This site on excinuclease ABC subunit B from Paracoccaceae poses a problem of mixed chemistry. Charged side chains and exposed backbone sit beside aliphatic and aromatic groups, so an antibody Fv has to cover greasy surface while finding partners for the polar atoms it buries. All structures and binding changes here are computed predictions, not experimental observations.

Target sequence: MLPLAFLVACATPQERCIAVASKDLRVVRALISETEGNLERGYAIRQDTVPNFTMSFCNQNGALTTCLNQTTTTVDKPVVIDFAAERKNLKELRTKERELGQRATVAAQQCQADYP

Starting Fv: VH: EVQLVESGPALVKPTQTLTLTCSFSGFSATDPVFRMSWIRQPPGKALEWLALIQSVNGQDYITYSSSLKTRLTISKDTSKSQVVLTMTNMDPVDTATYYCARLAADVKVGASYFDLWGRGTLVTVSS VL: QPVLTQPPSASGTPGQRVTISCSGSSSNIGGGSVSWYQQVPGTAPKLLIYGNSNRASGVPDRFSGSKSATSASLAISGLQSEDEADYYCAARDFSEDDSDVFGGGTKLTVL

The two are predicted to dock like this:
Amino acid sequence: MLPLAFLVACATPQERCIAVASKDLRVVRALISETEGNLERGYAIRQDTVPNFTMSFCNQNGALTTCLNQTTTTVDKPVVIDFAAERKNLKELRTKERELGQRATVAAQQCQADYP
Amino acid sequence: EVQLVESGPALVKPTQTLTLTCSFSGFSATDPVFRMSWIRQPPGKALEWLALIQSVNGQDYITYSSSLKTRLTISKDTSKSQVVLTMTNMDPVDTATYYCARLAADVKVGASYFDLWGRGTLVTVSS
Amino acid sequence: QPVLTQPPSASGTPGQRVTISCSGSSSNIGGGSVSWYQQVPGTAPKLLIYGNSNRASGVPDRFSGSKSATSASLAISGLQSEDEADYYCAARDFSEDDSDVFGGGTKLTVL
């Protein structure tokens, strides 16, 4: 099974190395963005999966009829946040981002040396 | 039709308590997200945010301007479709037009903004 | 004093492009988004721009907004006489207490 670094074009060995080295930083940045959004909106978003029923035309034994299809869809639900806890979490995430940013820079330089 | 209408006294004497009412229609305080603010503007001066009351899934959260928080109380009356602001110990410097405004959010862009404003009510504080 | 800093005035002639700046900090604009309001004298403020660059319904496309780091800008192209108004930026502030903050306002004069 091939490592999943990039989807459309084959990544170079250097690009794959850099992507691995920066993964934790990207995760922390996504969490920062989410936490900032919660504070900006004043509430958090939870995505729920709900059944969705649609009617379509289908062929049953050579006859056109209507069929009930069940799929799932996601909906966004507002969720209460604790503002003080959210601000504390954001501060901790930004500290971690700075630390991981320094480490990712060093690791990316090593990737460039290892895979020119 | 979605509307906000401020009401209250036009004249208040120094040291008195001001009570302002924001009557809203076209949406409900029981909606999954309900957010209302009071904002004031002294004549010829800038807008100043005063308070926010927010309900998310029926749970209330209130915040006030830090410089005025000891003088302010915000509450809502769901059955009357009203939000009420009380401001104690009024002073001539509190002379201003007082607005209520609905605070909206956009999930996709992560934005918060005042999408609907009342017409405002002028409150003069004078002996 | 306002938390967000705007120039107190701006001016232009019809057809010109005018920009109005809004300077904040990492605890407000830097960590969130900016909205812009137009206030014609004697009227309530009206939403122009939200989420840094999104126009509110009914706002002409000659109004645009942008954000860079802790600052924001409102641009009005094709300036018209009815654009003469006060303009305010606003943002949420995430410092000690959750609050909304406004700029000091910019009086735009159309010459």
């Amino acid at each position: 099974m091939l490592p999943l670094a990039f989807l459309v074009a084959c990544a170079t060995p250097q690009e794959r190395c850099i992507a691995v080295a920066s993964k934790d930083l990207r995760v922390v940045r996504a969490l920062i963005s989410e936490t900032e959004g919660n504070l900006e909106r004043g509430y958090a978003i939870r995505q729920d999966t709900v059944p969705n029923f649609t009617m379509s035309f289908c062929n049953q034994n050579g006859a056109l009829t209507t069929c009930l299809n069940q799929t799932t869809t996601t909906v966004d639900k507002p969720v209460v946040i604790d503002f003080a806890a959210e601000r504390k979490n954001l501060k901790e995430l930004r500290t971690k981002e700075r630390e991981l940013g320094q480490r990712a820079t060093v690791a990316a330089q090593q990737c460039q040396a290892d895979y020119p | 039709e979605v509307q906000l209408v401020e009401s209250g006294p036009a004249l208040v004497k120094p040291t008195q308590t001001l009570t302002l009412t924001c009557s809203f229609s076209g949406f409900s305080a029981t909606d999954p997200v309900f957010r209302m603010s009071w904002i004031r503007q002294p004549p010829g001066k800038a807008l100043e945010w005063l308070a926010l009351i927010q309900s998310v899934n029926g749970q209330d959260y209130i915040t006030y301007s830090s410089s005025l928080k000891t003088r302010l109380t915000i509450s809502k009356d769901t059955s009357k479709s009203q939000v009420v602001l009380t401001m104690t110990n009024m002073d001539p410097v509190d002379t201003a037009t007082y607005y209520c405004a609905r605070l909206a959010a956009d999930v996709k862009v992560g934005a918060s903004y005042f999408d609907l404003w009342g017409r405002g009510t002028l409150v003069t504080v004078s002996s | 004093q306002p938390v967000l800093t705007q120039p107190p005035s701006a001016s232009g002639t019809p057809g010109q492009r005018v920009t109005i700046s809004c300077s904040g900090s990492s605890s407000n604009i830097g960590g969130g988004s900016v909205s812009w309001y137009q206030q014609v004298p004697g009227t309530a403020p009206k939403l122009l721009i939200y989420g840094n660059s999104n126009r509110a319904s009914g706002v002409p496309d000659r109004f645009s907004g942008s954000k860079s780091a802790t600052s924001a800008s409102l641009a009005i192209s094709g300036l018209q006489s009815e654009d003469e108004a006060d303009y305010y930026c606003a943002a949420r502030d995430f410092s000690e207490d959750d609050s909304d903050v406004f700029g000091g306002g910019t009086k735009l004069t159309v010459l």

Numbering runs sequentially along each chain, not by an antibody scheme. Binder residues are marked heavy or light, and unmarked residues belong to the target.

Round 1 is heavy Y61F + heavy S112L + light R92F + light D98P; relative to the start, predicted binding deteriorates sharply. In the starting design, heavy S112 in CDR-H3 and light R92 in CDR-L3 hydrogen-bond to the helical E40. Heavy Y61 and light D98 lie against F83, and light D98 also forms a salt bridge with R87. The swaps remove polar groups at all four positions, but the variant has no reliable pose, so its contacts are unknown.

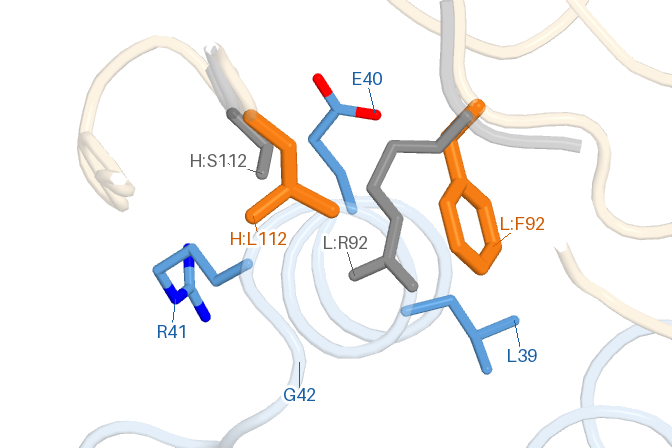
Light R92F and heavy S112L are overlaid on the earlier pose near L39, E40, R41 and G42, with old side chains gray, new ones orange and target residues blue. In every panel, a dashed line is a polar contact in that particular model; the text counts only contacts that most of the models share.

In round 2, the heavy P32R + heavy R35W + heavy Y61A + light F94P variant is predicted to bind less avidly than the start. It gives up the rings that cover F83 and L39, along with the CDR-H1 arginine that bonds to the R41 backbone. Any of these losses could matter, though the model cannot place the variant with confidence.

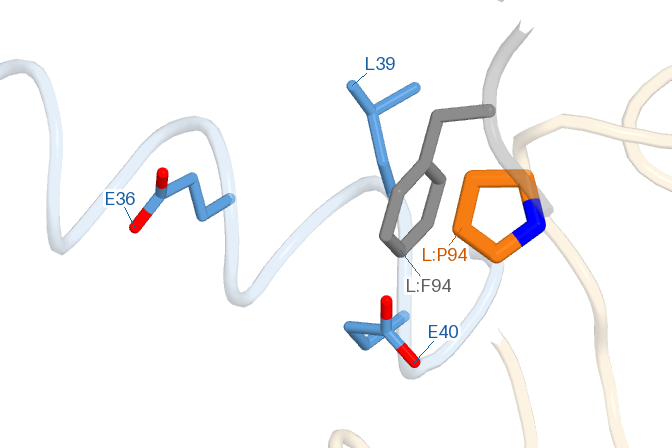
Light F94P is shown with target E36, L39 and E40.

In round 3, heavy R35T + heavy G110A + heavy S112E + light S33F seems to diminish predicted affinity greatly. Heavy S112 and light S33 both start out hydrogen-bonded to E40. A glutamate here might repel that acid and a phenylalanine cannot bond to it through its ring, but no dependable structure confirms either cause.

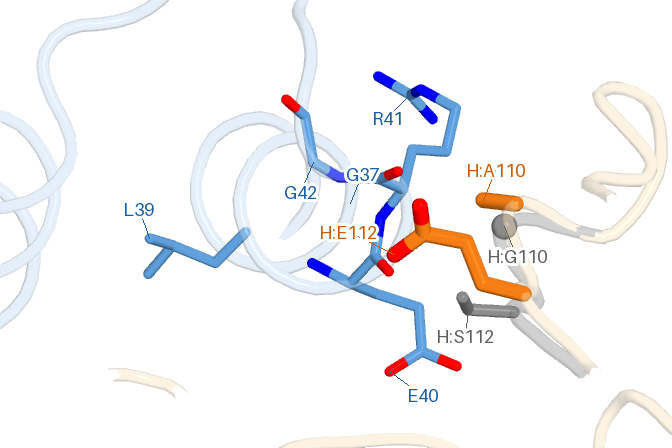
Heavy G110A and heavy S112E are laid onto the earlier pose beside target E40 and R41.

If heavy V33T + heavy S112N + light G31L + light R92W is introduced, as in round 4, the predicted verdict is severe impairment. Heavy V33 rests on Y43 and P78, where threonine would bring a hydroxyl into a nonpolar contact. Two of the other swaps add bulk near E40. Crowding is plausible, although the new arrangement is uncertain.

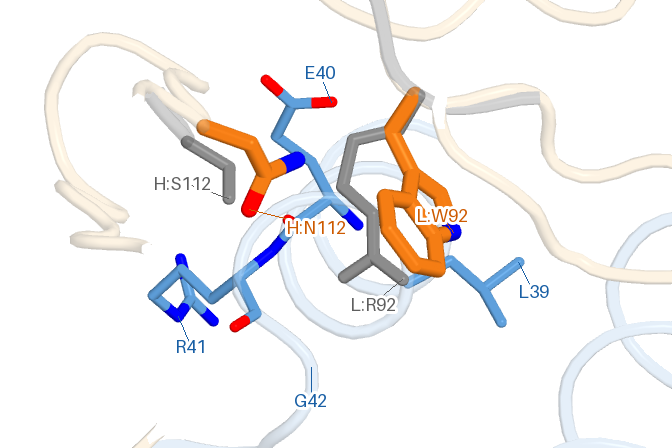
Heavy S112N and light R92W are superposed on the earlier pose around target L39 to G42.

In round 5, heavy P32V + heavy V33I + heavy A105Y + light R92H yields a binder expected to grip less firmly than the start. The methyl of heavy A105 in CDR-H3 fits against R41 and Y43, and heavy V33 also meets Y43. Enlarging both may overfill that space, an inference drawn only from the starting structure.

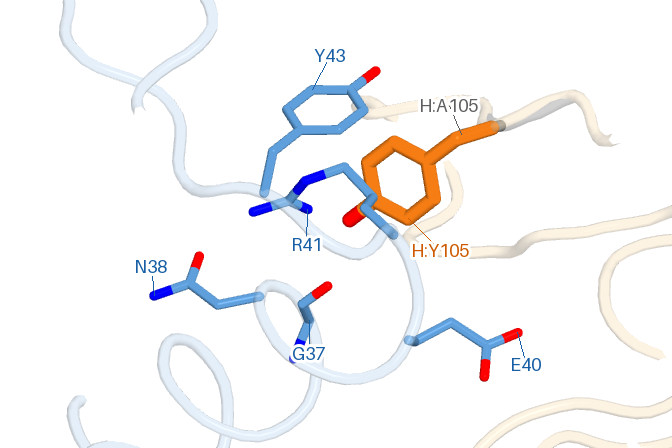
Heavy A105Y is placed on the earlier pose near target E40, R41 and Y43.

In round 6, what heavy V33K + heavy V56F + heavy A105H + light D98G does is reduce predicted binding. Heavy V56 in CDR-H2 nestles among Y43, P78, V79 and V80, sharing the first two with heavy V33. A large ring and a charge may suit this patch less well than two compact valines, but where they settle is unresolved.

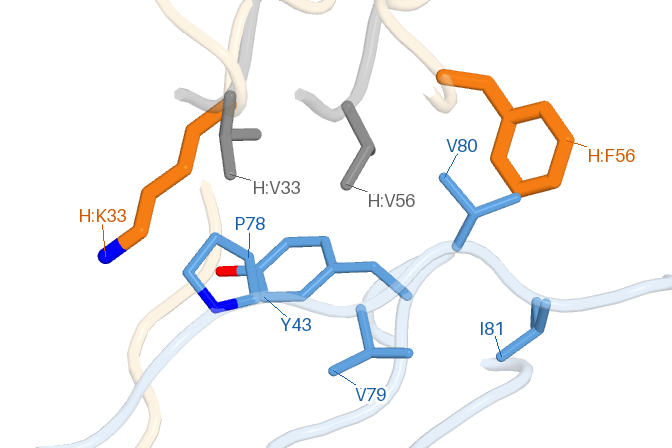
Heavy V56F and heavy V33K are overlaid on the earlier pose with target Y43, P78, V79 and V80.

Round 7 is heavy P32R + heavy Y61F + heavy G110D + heavy S112K; against the start, computed binding deteriorates steeply. Lysine might look like a partner for E40, yet it replaces a small serine already bonded there, while aspartate replaces a glycine that skims E40 and R41. Fit may count for more than charge, though there is no trustworthy pose to check.

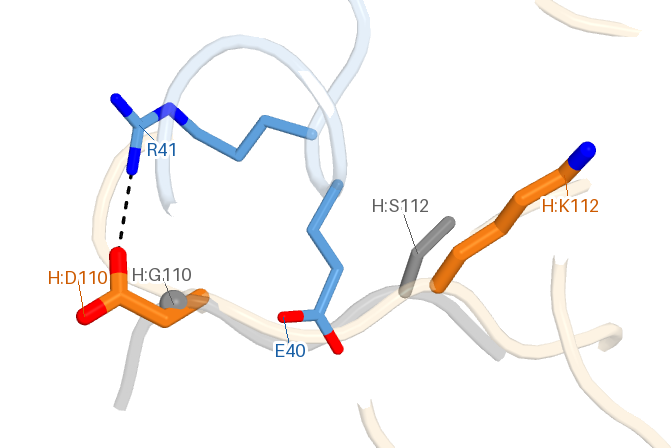
Heavy G110D and heavy S112K appear with target E40 and R41.

In round 8, the heavy P32W + heavy R35S + heavy Q54Y + light R92P variant is expected to bind far less avidly than the start. Light R92, heavy R35 and heavy Q54 bond to the backbone of E40, R41 and G42 respectively. Replacing them together may leave that stretch without partners. The variant's own contacts cannot be assigned.

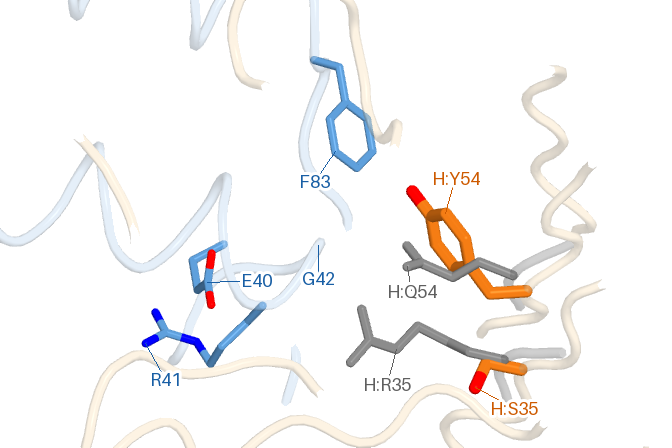
Heavy Q54Y and heavy R35S are set on the earlier pose with target R41, G42 and F83.

In round 9, heavy P32Q + heavy R35W + heavy S112F + light S33E seems to cut modelled affinity drastically. Large rings replace hydrogen-bonding side chains at R41 and E40, and light S33, another partner of E40, becomes an acid. The pose is unreliable, so crowding and repulsion remain conjectures.

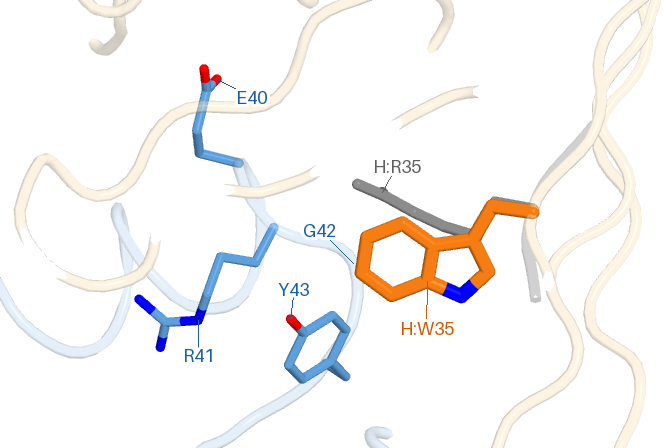
Heavy R35W is laid onto the earlier pose beside target E40 to Y43.

If heavy P32F + heavy R35D + heavy Q59N + heavy G110K is introduced, as in round 10, the predicted verdict is impairment. Aspartate cannot donate a hydrogen bond to the R41 backbone as heavy R35 can, and asparagine shortens the side chain that reaches V80. Without a secure pose, neither can be singled out. The start remains the best design so far.

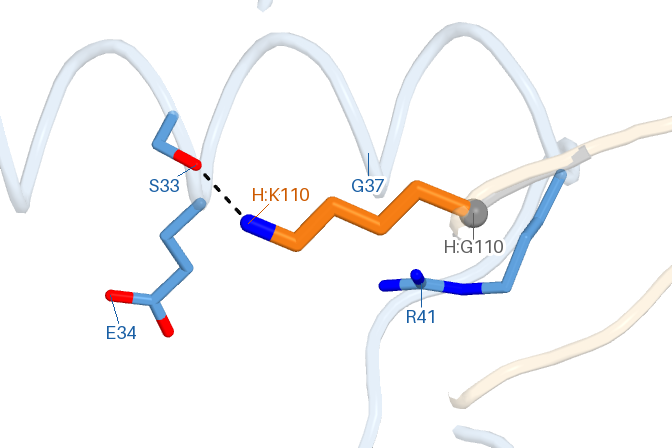
Heavy G110K is shown with target S33, E34, G37 and R41.

In round 11, heavy Q59E + light G32M + light D97P + light D98L yields a binder predicted to grip much more firmly. Light G32 in CDR-L1 only grazes E40, whereas methionine lies across E36, L39 and E40. Light L98 keeps the F83 contact while giving up the R87 salt bridge. Heavy E59 stays on V80, and light position 97 has no lasting contact before or after.

Elsewhere, heavy R35 settles against R41, the backbones of light S26 and light S33 gain bonds to R94 and E40 respectively, and heavy A105 leaves Y43. Better nonpolar cover of the helix and F83 is a reasonable explanation, although no swap is isolated. All four are carried forward in the new best design so far.

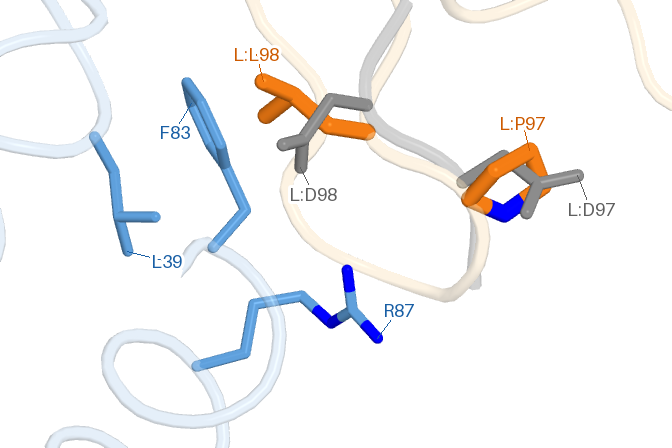
Light D98L and light D97P appear with target L39, F83 and R87.

In round 12, what heavy N57L + heavy Y61M + heavy A105Q + light R92W does is reduce predicted binding severely from that of round 11. Leucine cannot reproduce the side-chain bond from heavy N57 to the P78 backbone, and methionine removes a ring from F83. The other swaps add bulk by R41 and E40. With no credible pose, the cause stays open.

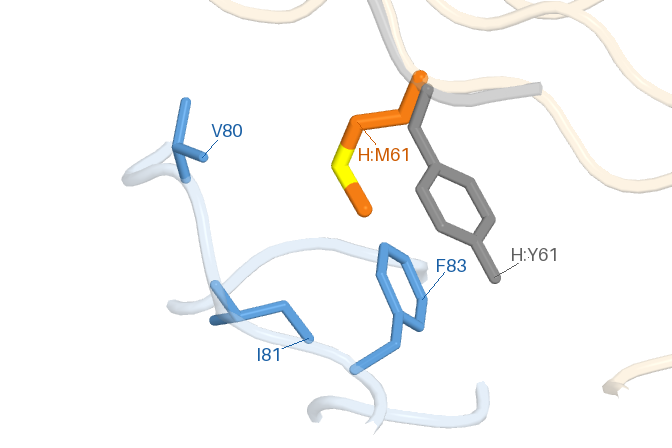
Heavy Y61M is superposed on the earlier pose with target V80, I81 and F83.

Round 13 is heavy Q54Y + heavy G110N + heavy A111N + light G31Q; relative to the best design so far, predicted binding deteriorates. Heavy N110 and light Q31 gain hydrogen bonds to R41 and R94 respectively, while heavy N111 remains peripheral. However, heavy Y54 trades the G42 backbone bond for contact with F83, and heavy Y61 moves from F83 to V80, which heavy E59 vacates. Heavy S112 also loses its bond to the E40 backbone. The CDR-H2 rearrangement may cost more than the new bonds return.

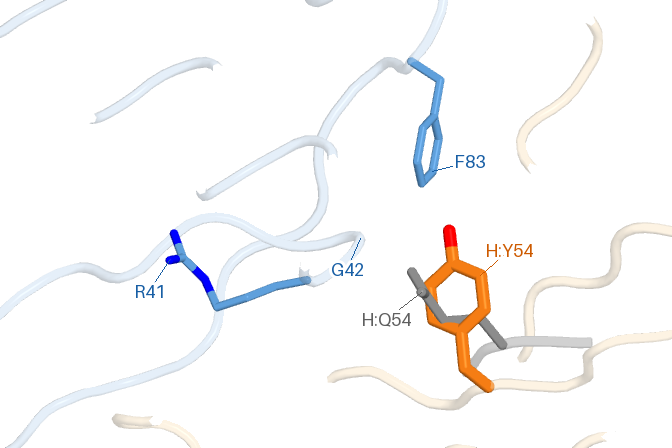
Heavy Q54Y is shown with target R41, G42 and F83.

In round 14, the heavy P32S + heavy A111L + light R92V + light F94L variant is predicted to bind more avidly than the best design so far. Light V92 still rests on E40 but lacks arginine's bonds to the L39 and E40 backbone. Light L94 keeps L39 and sheds the contacts that phenylalanine makes with R87, L90 and R94 in the round 11 design. Both heavy positions stay at the fringe.

Heavy V107 now extends its contacts to Y43, D76 and P78. Meanwhile light M32 leaves L39, light S26 loses its bond to R94, and heavy S112 loses its bond to the E40 backbone. Closer seating of CDR-H3 may compensate, but the contacts alone do not explain the gain. All four swaps are carried forward.

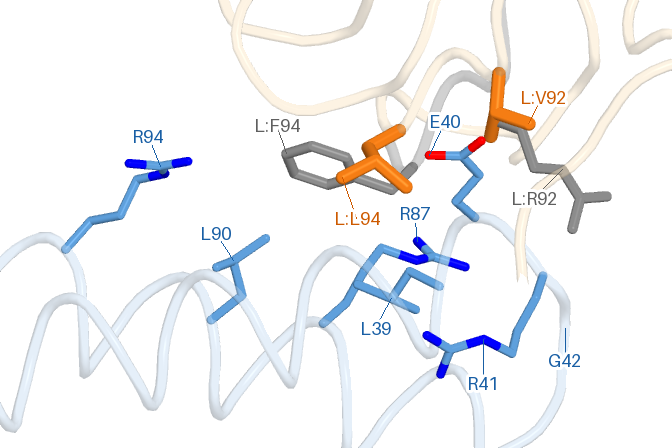
Light F94L and light R92V appear with target L39, E40, R87, L90 and R94.

In round 15, heavy V33W + heavy E59Y + heavy D106M + light M32R seems to diminish predicted affinity greatly compared with round 14. Arginine looks complementary to E36 and E40, where light M32 lies, but it arrives with large rings at the positions facing Y43, P78 and V80. These may not fit, though the complex is too uncertain to tell.

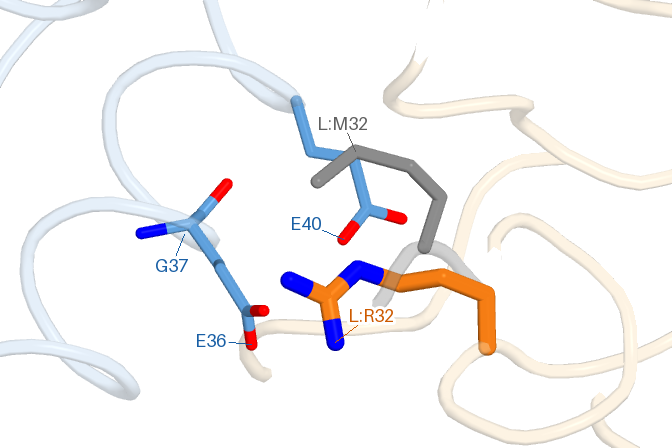
Light M32R is shown with target E36, G37 and E40.

If heavy S32K + light S33P + light V92R + light L98E is introduced, as in round 16, the computed verdict is major impairment. Light S33 bonds to E40 through both backbone and side chain, and proline has neither the amide hydrogen nor the hydroxyl. Glutamate also returns a charge to the F83 contact. Both are plausible costs, unconfirmed by any firm pose.

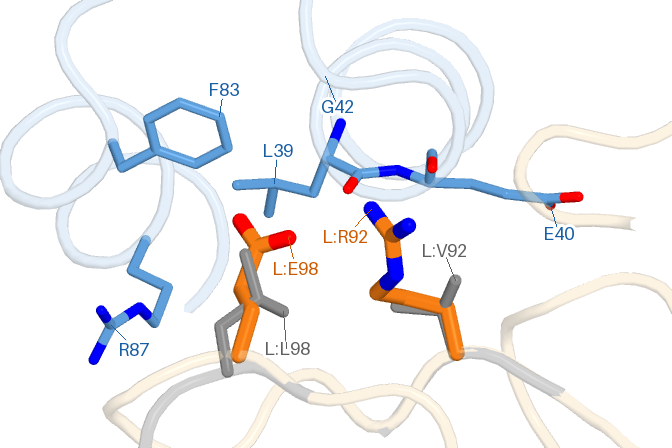
Light L98E and light V92R are overlaid on the earlier pose near target E40, F83 and R87.

In round 17, heavy N57M + light G31Y + light M32I + light L94V yields a binder predicted to grip far less firmly than the best design so far. Light I32 and light V94 keep their predecessors' partners, light Y31 adds contact with E36 and R94, and heavy V107 reaches K77. Heavy M57 touches P78 but no longer bonds to its backbone. That loss may contribute, yet the contacts do not account for so large a drop.

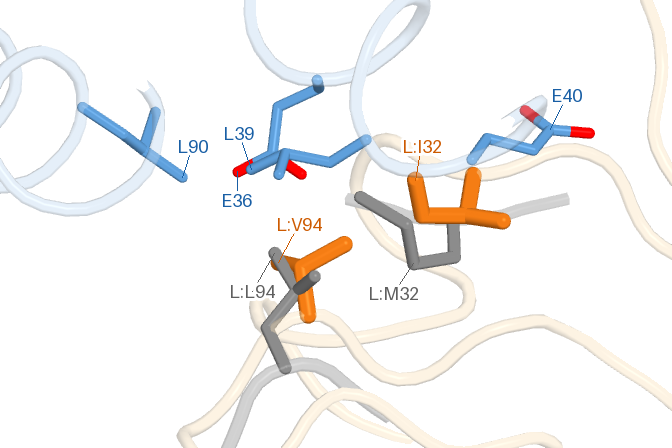
Light L94V and light M32I appear with target E36, L39, E40 and L90.

The best design overall comes from round 14 and carries heavy P32S + heavy Q59E + heavy A111L + light G32M + light R92V + light F94L + light D97P + light D98L. It is predicted to bind far better than the start, with moderate confidence in the modelled interface.

Final Fv: VH: EVQLVESGPALVKPTQTLTLTCSFSGFSATDSVFRMSWIRQPPGKALEWLALIQSVNGEDYITYSSSLKTRLTISKDTSKSQVVLTMTNMDPVDTATYYCARLAADVKVGLSYFDLWGRGTLVTVSS VL: QPVLTQPPSASGTPGQRVTISCSGSSSNIGGMSVSWYQQVPGTAPKLLIYGNSNRASGVPDRFSGSKSATSASLAISGLQSEDEADYYCAAVDLSEPLSDVFGGGTKLTVL

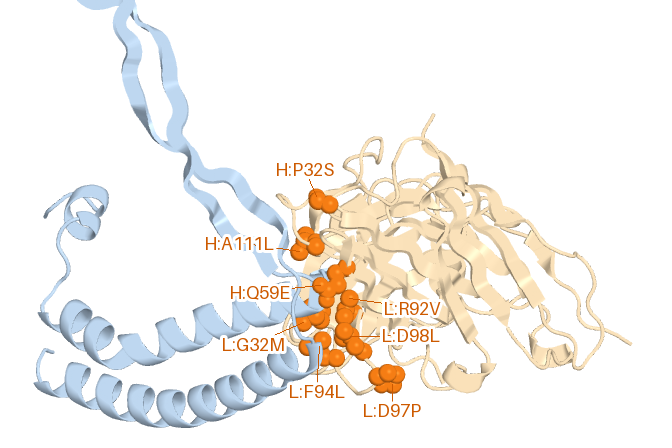
The whole final complex shows the target in pale blue, the binder in pale orange and the side chains that differ from the start as orange spheres.

The predictions favor a polar core around E40, R41 and G42. Light S33 and the backbone of heavy S112 bond to E40, heavy R35 and the backbone of heavy G110 bond to R41, and heavy Q54 bonds to G42. Nearby, compact valines at heavy 33, 56 and 107 cover Y43 and P78, and heavy N57 holds the P78 backbone.

Around that core they favor aliphatic side chains: light M32 on E36 and E40, light V92 on E40, light L94 on L39, and light L98 alongside heavy Y61 on F83. Light E96 supplies a salt bridge to R87. Because the swaps come in groups, these preferences describe combinations. The changes to avoid, seen only in variants with weaker predicted binding, are enlarging heavy S112 or heavy G110, and replacing heavy V33, heavy R35, heavy Q54, heavy N57, heavy Y61 or light S33.